Editing a nanobody against a bacterial FecR domain protein

The target was a bacterial FecR domain-containing protein: MIGLTTTTTASAIDLRNEDSRGYTVQVTSTAMVKDVELNSMSMSIVVCVGQCSFYVPGVGKVSAEGSDVVRIKNGRIIRVPVPQVALP

The starting design was a 120-residue nanobody: QVQLQESGGGLVQPGGSLRLSCAASGSIFGILAMGWYRQDPGKGRELVALIRSSGRTYYAGSVKGRFTISRDNAKNTVYLEMSSLKPEDTAVYYCNALKATNPFDNEHFWGQGTQVTVSS

Modelled complex:
């Protein structure tokens, strides 16, 4: 018998639009499905339990978790693993 | 729910400096990030700088190296130190807070804006 007490960690993923047009980003995970309206030159933060998929029709799809940054630039969507170095 | 009080805008000569402040009050639990957007006449609003509650920062390329965002946690206040100001920095600057409203959603809250004008 394994008694496992786990704390599911919600990740707050940066979702950044560096293009001068807006996008609707379809975000899915095991816990949610939603659309995020991401205006030109703007950023949002998406709270994910575990991994989320970020899909923009006609642009592409990426998965992200943890402290990842999801960036849209030049009509491309990419995941940028950007670990932040802890400072005092 | 979240009130954002901006200050520090004004008229400044090219090459000058300003410090903007934005104090958050009200229902501030769950704020994930605070920062600044700006809007030129005839253009859309654009993200200038943002600081996460973790301390991670982001700067638009046009201001990187000239602007610095910082946070005073005791006062729930963020600052934008603007230096080497150029006429193209002229805009209305809006404070923004991004707050979690439930486990999976967040909401932007906005200040009313403060004018920064860089002109000789």
């Amino acid at each position: 018998m394994i008694g496992l007490t786990t704390t599911t960690t919600a990740s707050a993923i940066d979702l950044r639009n560096e293009d001068s047009r807006g996008y609707t980003v379809q975000v899915t995970s095991t816990a949610m499905v939603k659309d995020v309206e991401l205006n030109s030159m703007s950023m949002s933060i998406v709270v994910c339990v575990g991994q989320c998929s970020f899909y923009v029709p006609g642009v592409g799809k990426v998965s992200a978790e943890g402290s990842d940054v999801v960036r849209i630039k030049n009509g491309r969507i990419i995941r940028v693993p950007v670990p932040q170095v802890a400072l005092p | 729910q979240v009130q954002l009080q901006e200050s520090g805008g004004g008229l400044v000569q090219p090459g000058g400096s300003l410090r903007l402040s934005c104090a958050a009050s009200g229902s501030i639990f769950g704020i994930l990030a605070m920062g600044w957007y700006r809007q030129d006449p005839g253009k859309g609003r654009e993200l200038v700088a943002l600081i996460r509650s973790s301390g991670r920062t982001y700067y638009a390329g046009s201001v990187k190296g000239r602007f610095t965002i910082s946070r005073d946690n005791a006062k729930n206040t963020v600052y934008l130190e603007m230096s080497s100001l150029k006429p193209e920095d002229t805009a209305v600057y809006y404070c923004n807070a991004l707050k979690a409203t439930n486990p999976f959603d967040n909401e932007h809250f906005w200040g009313q804006g403060t004018q920064v004008t860089v002109s000789s």

With each chain numbered sequentially, the nanobody's framework lay against target Met41 through Met43. Its CDR2 loop formed salt bridges with target Asp14, CDR3 reached target Ala31, Met32, Lys34 and Val49, and all three loops met at target Ile45. All structures here were modeled, so every effect on binding is a prediction rather than a measurement.

1. The first step paired Leu32Tyr with Arg52Tyr. Both original residues touched target Ile45, and Arg52 also formed a salt bridge with target Asp14. As a result of these edits, much of the predicted affinity was lost. The variant had no reliable placement, and neither edit could be blamed individually.

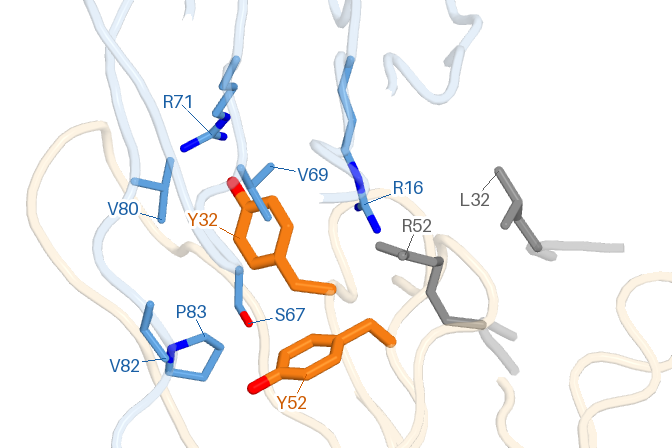
Leu32Tyr and Arg52Tyr near target Arg16, Ser67 and Val69, with old side chains gray, new ones orange and target residues blue. Dashes in these pictures mark polar contacts in a single prediction; the text counts only contacts that most of the models share.

2. Arg56Ile replaced a CDR2 arginine that paired with target Asp14 and hydrogen-bonded to the backbone of target Ser67. After this edit, predicted affinity was far lower. No convincing complex emerged, probably because isoleucine can supply neither polar interaction.

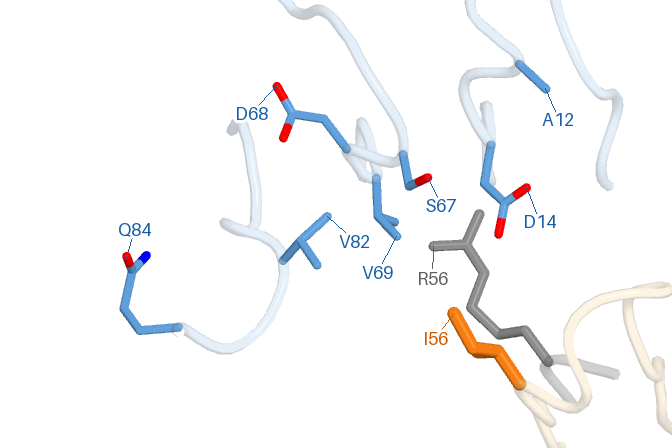
Arg56Ile near target Asp14, Ser67 and Val69.

3. Asn106Phe changed a CDR3 residue that hydrogen-bonded to the backbone of target Ile45. Judged against the working design, still the starting sequence, the variant's modeled hold was much looser. Its position was uncertain, and the ring may have been too bulky so close to the target's strand.

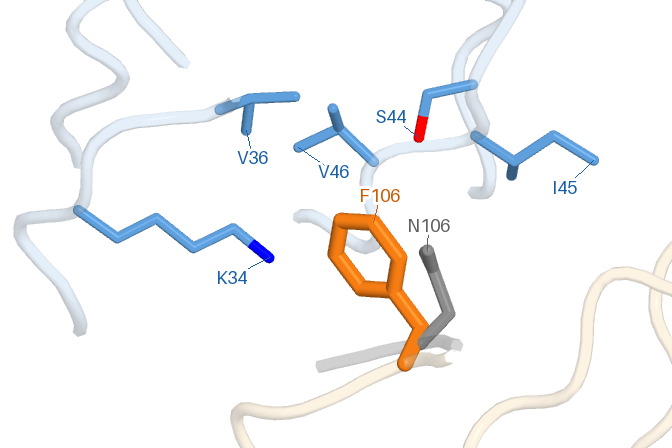
Asn106Phe laid onto the earlier design's pose, near target Lys34 and Ile45.

4. Ile28Thr and Gly30Asn altered two CDR1 residues with no consistent target contact. As a result, predicted affinity was gained, and both edits entered the working design. Neither new residue engaged the target steadily, so the contacts did not explain the gain or show which edit mattered.

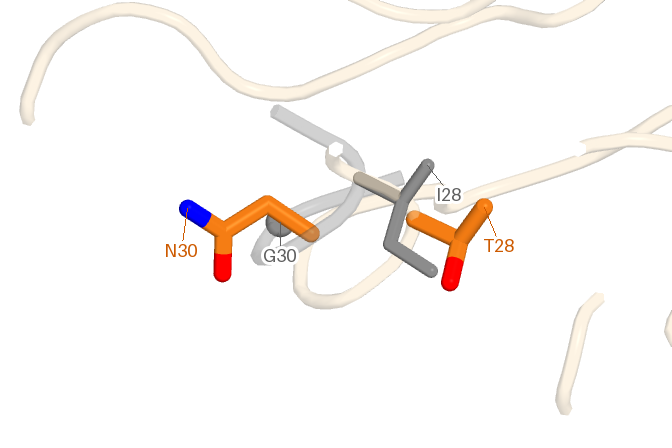
Ile28Thr and Gly30Asn, with no target residue close enough to draw.

5. Leu32His came with Ser54Leu. Leu32 rested against target Ile45, while Ser54 in CDR2 only grazed target Pro88. After the pair, computed affinity was much lower, and the binder found no dependable position. A polar ring beside isoleucine could have been responsible, but so could the larger side chain at 54.

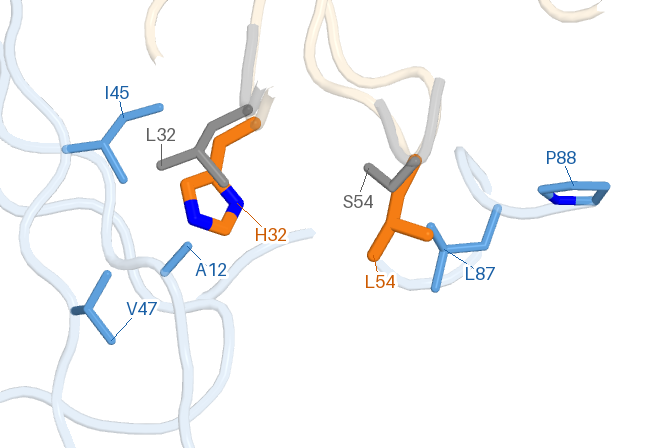
Leu32His and Ser54Leu near target Ala12, Ile45 and Pro88.

6. Leu32Phe changed the same contact with target Ile45 on its own. Compared with the working design, the predicted grip was far looser, with no well-defined complex. Since phenylalanine is also hydrophobic, shape seemed the likelier problem, consistent with the tyrosine and histidine variants.

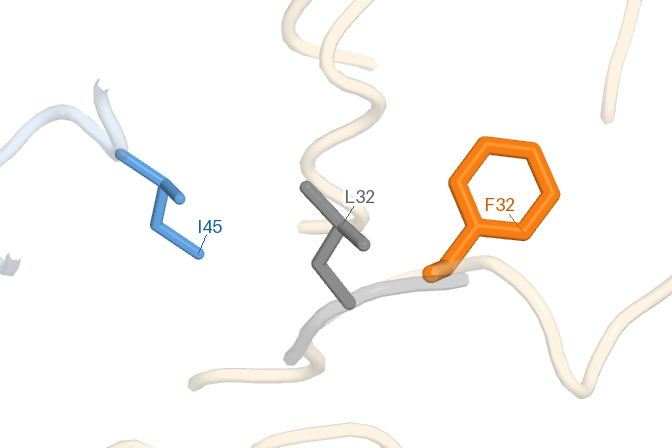
Leu32Phe beside target Ile45.

7. Phe104Pro replaced a CDR3 ring that lay against target Ala31, Met32 and Val49, at a position whose backbone hydrogen-bonded to target Lys34. The edit brought a gain in predicted affinity and was kept. Proline retained the three nonpolar contacts without the hydrogen bond, and the binder shifted. Its Leu50 reached target Ile45, its Tyr58 bonded to the backbone of target Met41, and its Arg56 approached the like-charged target Arg16. Meanwhile, binder Leu32 left target Ile45, and binder Tyr37 left target Ser42 and Met43. Proline may have stiffened the loop in a shape that fitted better overall.

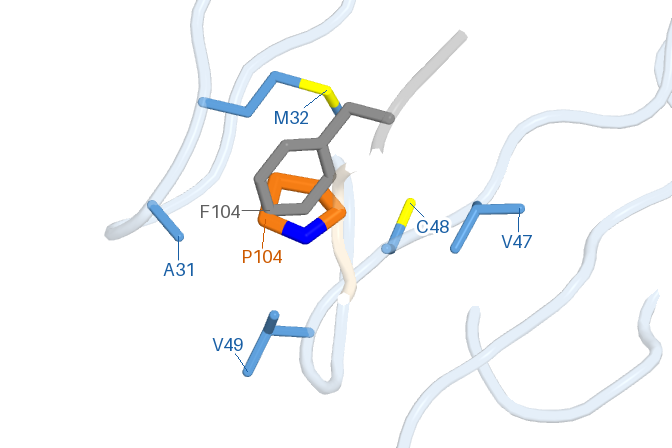
Phe104Pro near target Ala31, Met32 and Val49.

8. Asn106Phe was tried in this shifted arrangement, where the asparagine leaned on target Val47. After the edit, predicted affinity was far lower, and the model could not settle on a placement. Even with a hydrophobic neighbor, there seemed to be too little room for a ring.

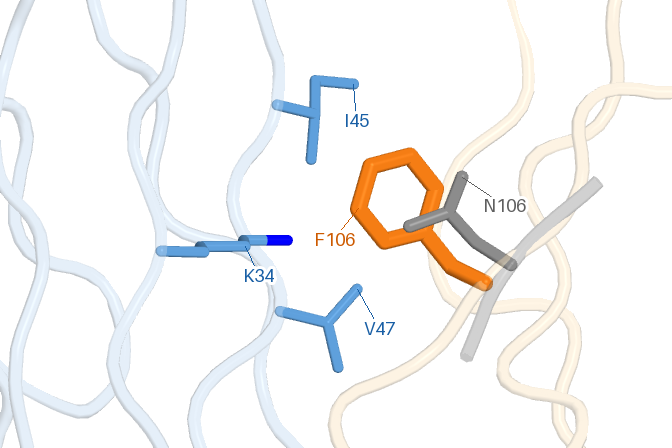
Asn106Phe near target Lys34, Ile45 and Val47.

9. Arg52Thr replaced an arginine that now touched target Ala12 and Ile45, hydrogen-bonded to the Ala12 backbone and paired with target Asp14. Against the working design, the modeled hold was much looser. No trustworthy pose remained, presumably because threonine has neither the reach nor the charge for those jobs.

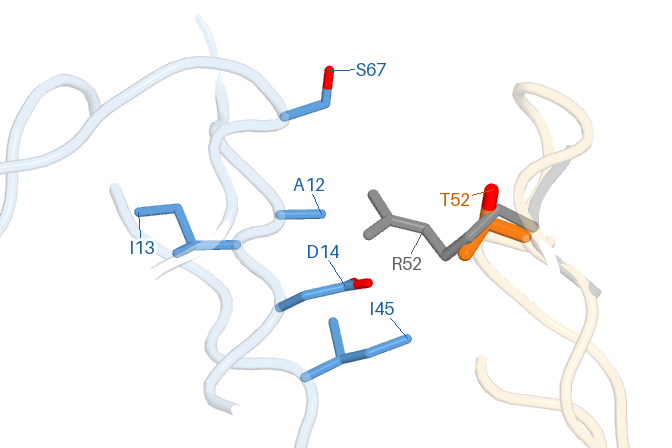
Arg52Thr laid onto the earlier design's pose, near target Ala12, Asp14 and Ile45.

10. Arg56Phe exchanged the arginine that bound target Asp14 and Ser67 while sitting close to target Arg16. As a result, predicted affinity fell sharply, and the complex became uncertain. Any relief from charge repulsion was apparently outweighed by giving up the salt bridge and hydrogen bond.

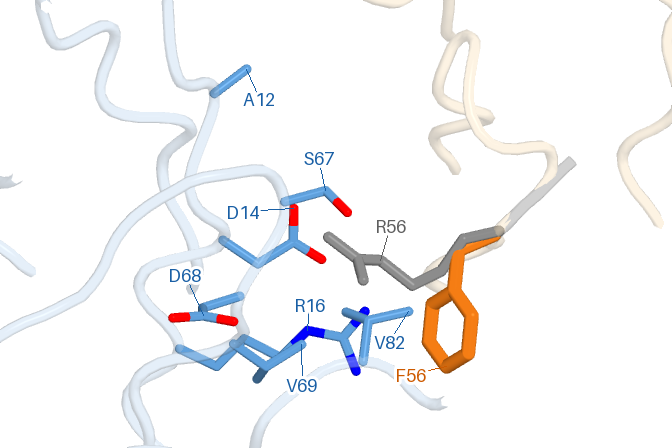
Arg56Phe laid onto the earlier design's pose, near target Asp14, Arg16 and Ser67.

11. Arg52Phe put a ring where arginine met target Ala12, Asp14 and Ile45. Afterward, computed affinity was far lower, with no credible binding position. Together with the threonine result, this suggested that the site needed arginine's charged, hydrogen-bonding tip, which bulk could not replace.

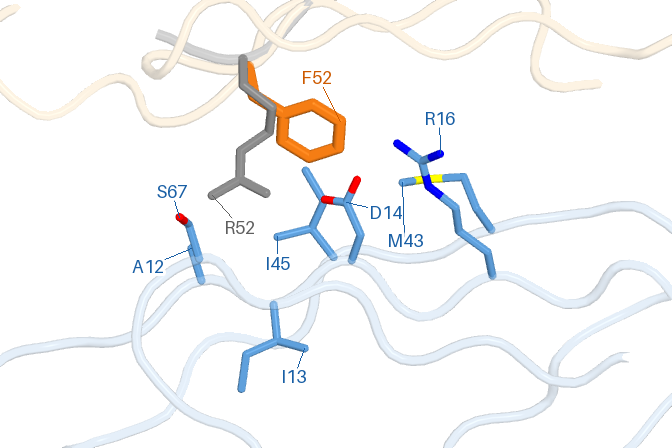
Arg52Phe laid onto the earlier design's pose, near target Ala12, Asp14 and Ile45.

12. Asn106Ser shortened the side chain touching target Val47. Judged against the working design, the variant's predicted hold was firmer, and the edit was carried forward. Serine kept the same contact. Its smaller size may have eased a tight fit, which would also account for both phenylalanine results.

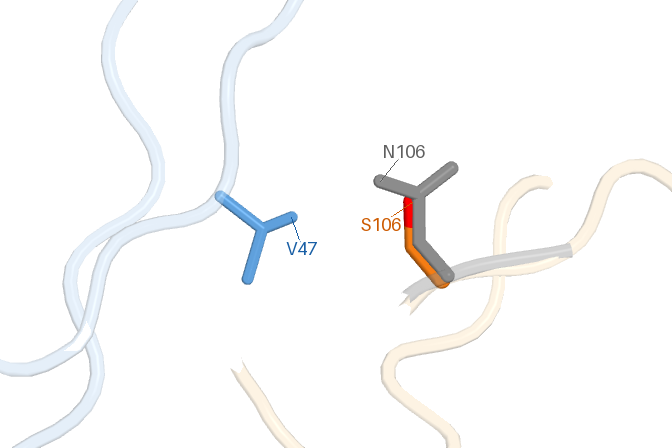
Asn106Ser beside target Val47.

13. Tyr58His changed a CDR2 ring that contacted target Arg16, Ser42 and Met43 and hydrogen-bonded to the backbone of target Met41. The edit caused a large loss of predicted affinity and left the binder's placement in doubt. The smaller, more polar histidine probably covered this patch poorly.

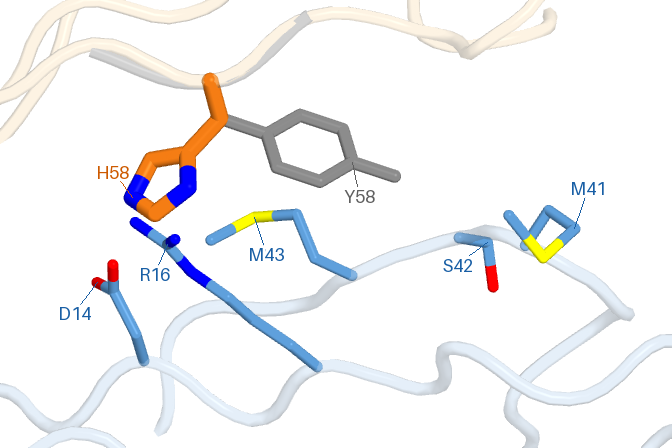
Tyr58His laid onto the earlier design's pose, near target Arg16, Met41 and Met43.

14. Pro104Tyr replaced the proline nestled against target Ala31, Met32 and Val49. After this edit, modeled affinity was much lower. Tyrosine still reached Met32 and Val49 but lost Ala31. Binder Pro103 also came away from target Ala10 and Val47, and binder Ser106 from Val47, suggesting that the compact proline had been positioning its neighbors.

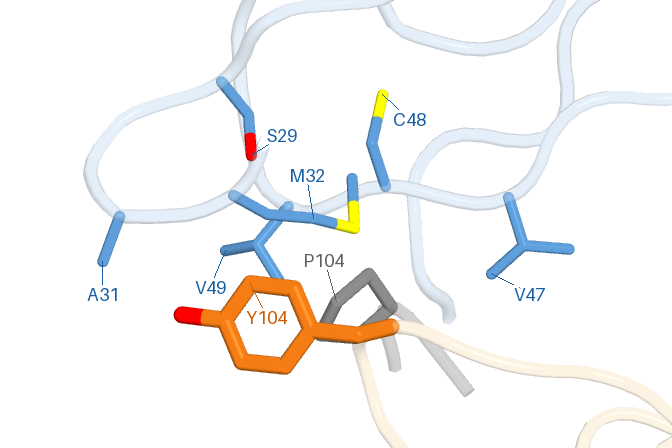
Pro104Tyr near target Ala31, Met32 and Val49.

15. Pro104Asn and Ser106Leu together changed the CDR3 contacts with target Ala31, Met32, Val49 and Val47. Relative to the working design, the predicted hold was far looser, and no clear pose was found. A more flexible, polar residue at 104 or crowding at 106 could each explain it.

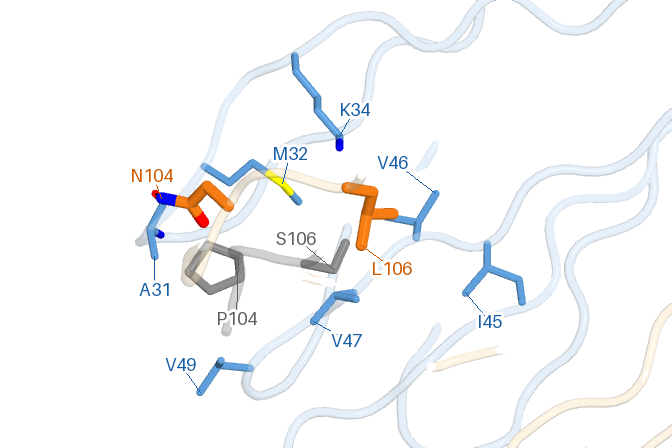
Pro104Asn and Ser106Leu near target Met32, Val47 and Val49.

16. Arg56Glu reversed the charge of a residue that bound target Asp14 and Ser67, sat near target Arg16 and by now also touched target Val69. As a result, predicted affinity dropped steeply, with no reliable complex. Glutamate might have attracted Arg16, but it would repel Asp14 and, like isoleucine and phenylalanine, could not replace arginine's bonds.

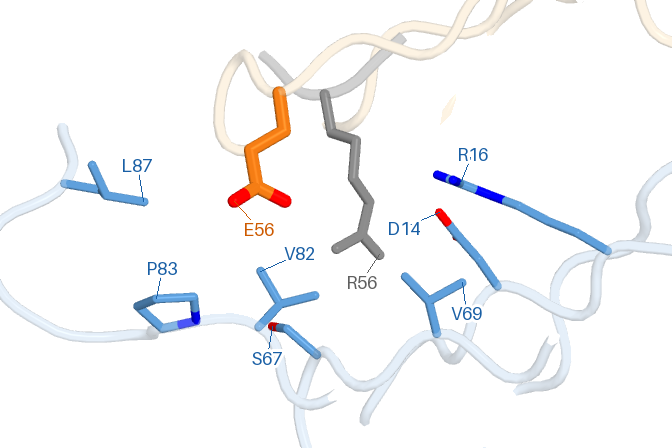
Arg56Glu near target Asp14, Arg16 and Ser67.

17. Tyr58Phe removed the hydroxyl from the ring that touched target Arg16, Ser42 and Met43 and bonded to the backbone of target Met41. After the edit, predicted affinity was higher, and it joined the working design. Phenylalanine lay against all four residues without the hydrogen bond, although binder Leu47 lost contact with target Met43. Alongside histidine's result, this implied that a broad nonpolar ring mattered more than a polar group.

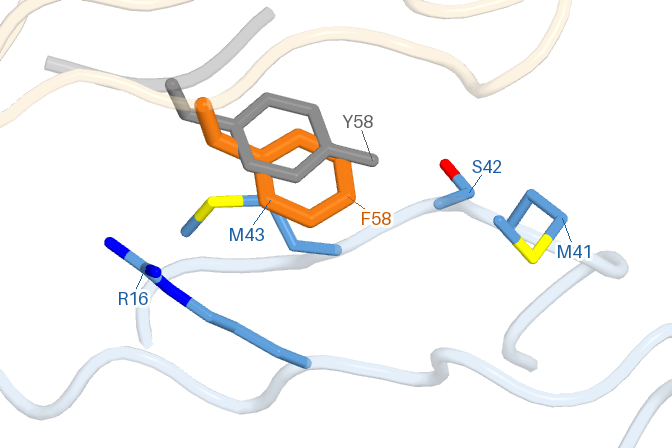
Tyr58Phe near target Arg16, Met41, Ser42 and Met43.

18. Ser54Thr and Ser106Pro changed one serine that brushed target Ala86 and another that touched target Val47. Judged against the working design, the modeled hold was much looser, and the pose was unresolved. Proline may have distorted CDR3, but threonine's contribution could not be separated out.

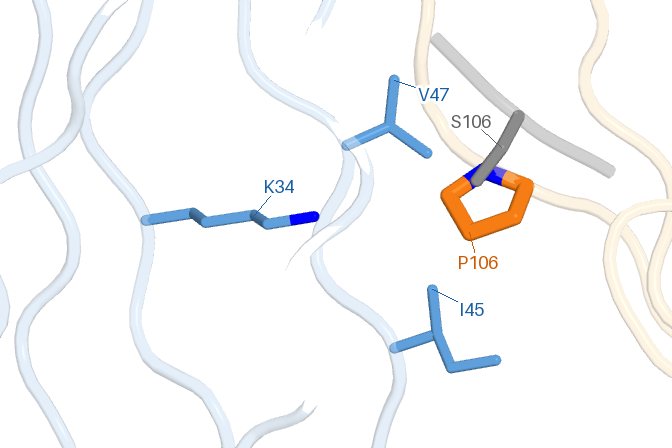
Ser54Thr and Ser106Pro, with the view showing position 106 near target Lys34, Ile45 and Val47.

The best design came from step 17 and carried Ile28Thr, Gly30Asn, Tyr58Phe, Phe104Pro and Asn106Ser. Its modeled interface was confident, and it was predicted to bind far better than the start: QVQLQESGGGLVQPGGSLRLSCAASGSTFNILAMGWYRQDPGKGRELVALIRSSGRTFYAGSVKGRFTISRDNAKNTVYLEMSSLKPEDTAVYYCNALKATNPPDSEHFWGQGTQVTVSS

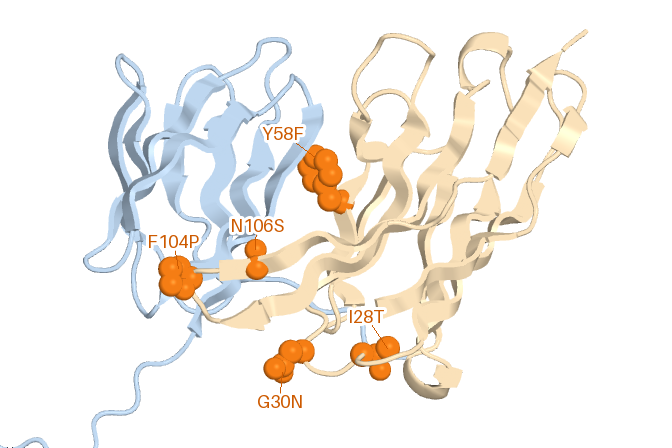
The final complex, with the target pale blue, the binder pale orange and side chains that differ from the start as orange spheres.

For this target, the predictions favor two arginines, at binder positions 52 and 56, paired with target Asp14 and bonded to the backbones of target Ala12 and Ser67. Every variant that replaced either fared much worse. Nearby, binder position 58 prefers phenylalanine over target Arg16 and Met41 through Met43. Binder Leu50 and Leu98 cover target Ile45, and binder Thr57 bonds through its backbone to target Arg16, though none of those three was varied.

In CDR3, the models favor compact residues: proline at 104 against target Ala31, Met32 and Val49, serine at 106 against target Val47, and the untested Pro103 beside them. In CDR1, they favor keeping Leu32, which ended up against target Ala12, and adopting the Thr28 and Asn30 pair. They argue against aromatic rings at binder positions 32, 104 and 106, histidine at 58, and trading away either arginine.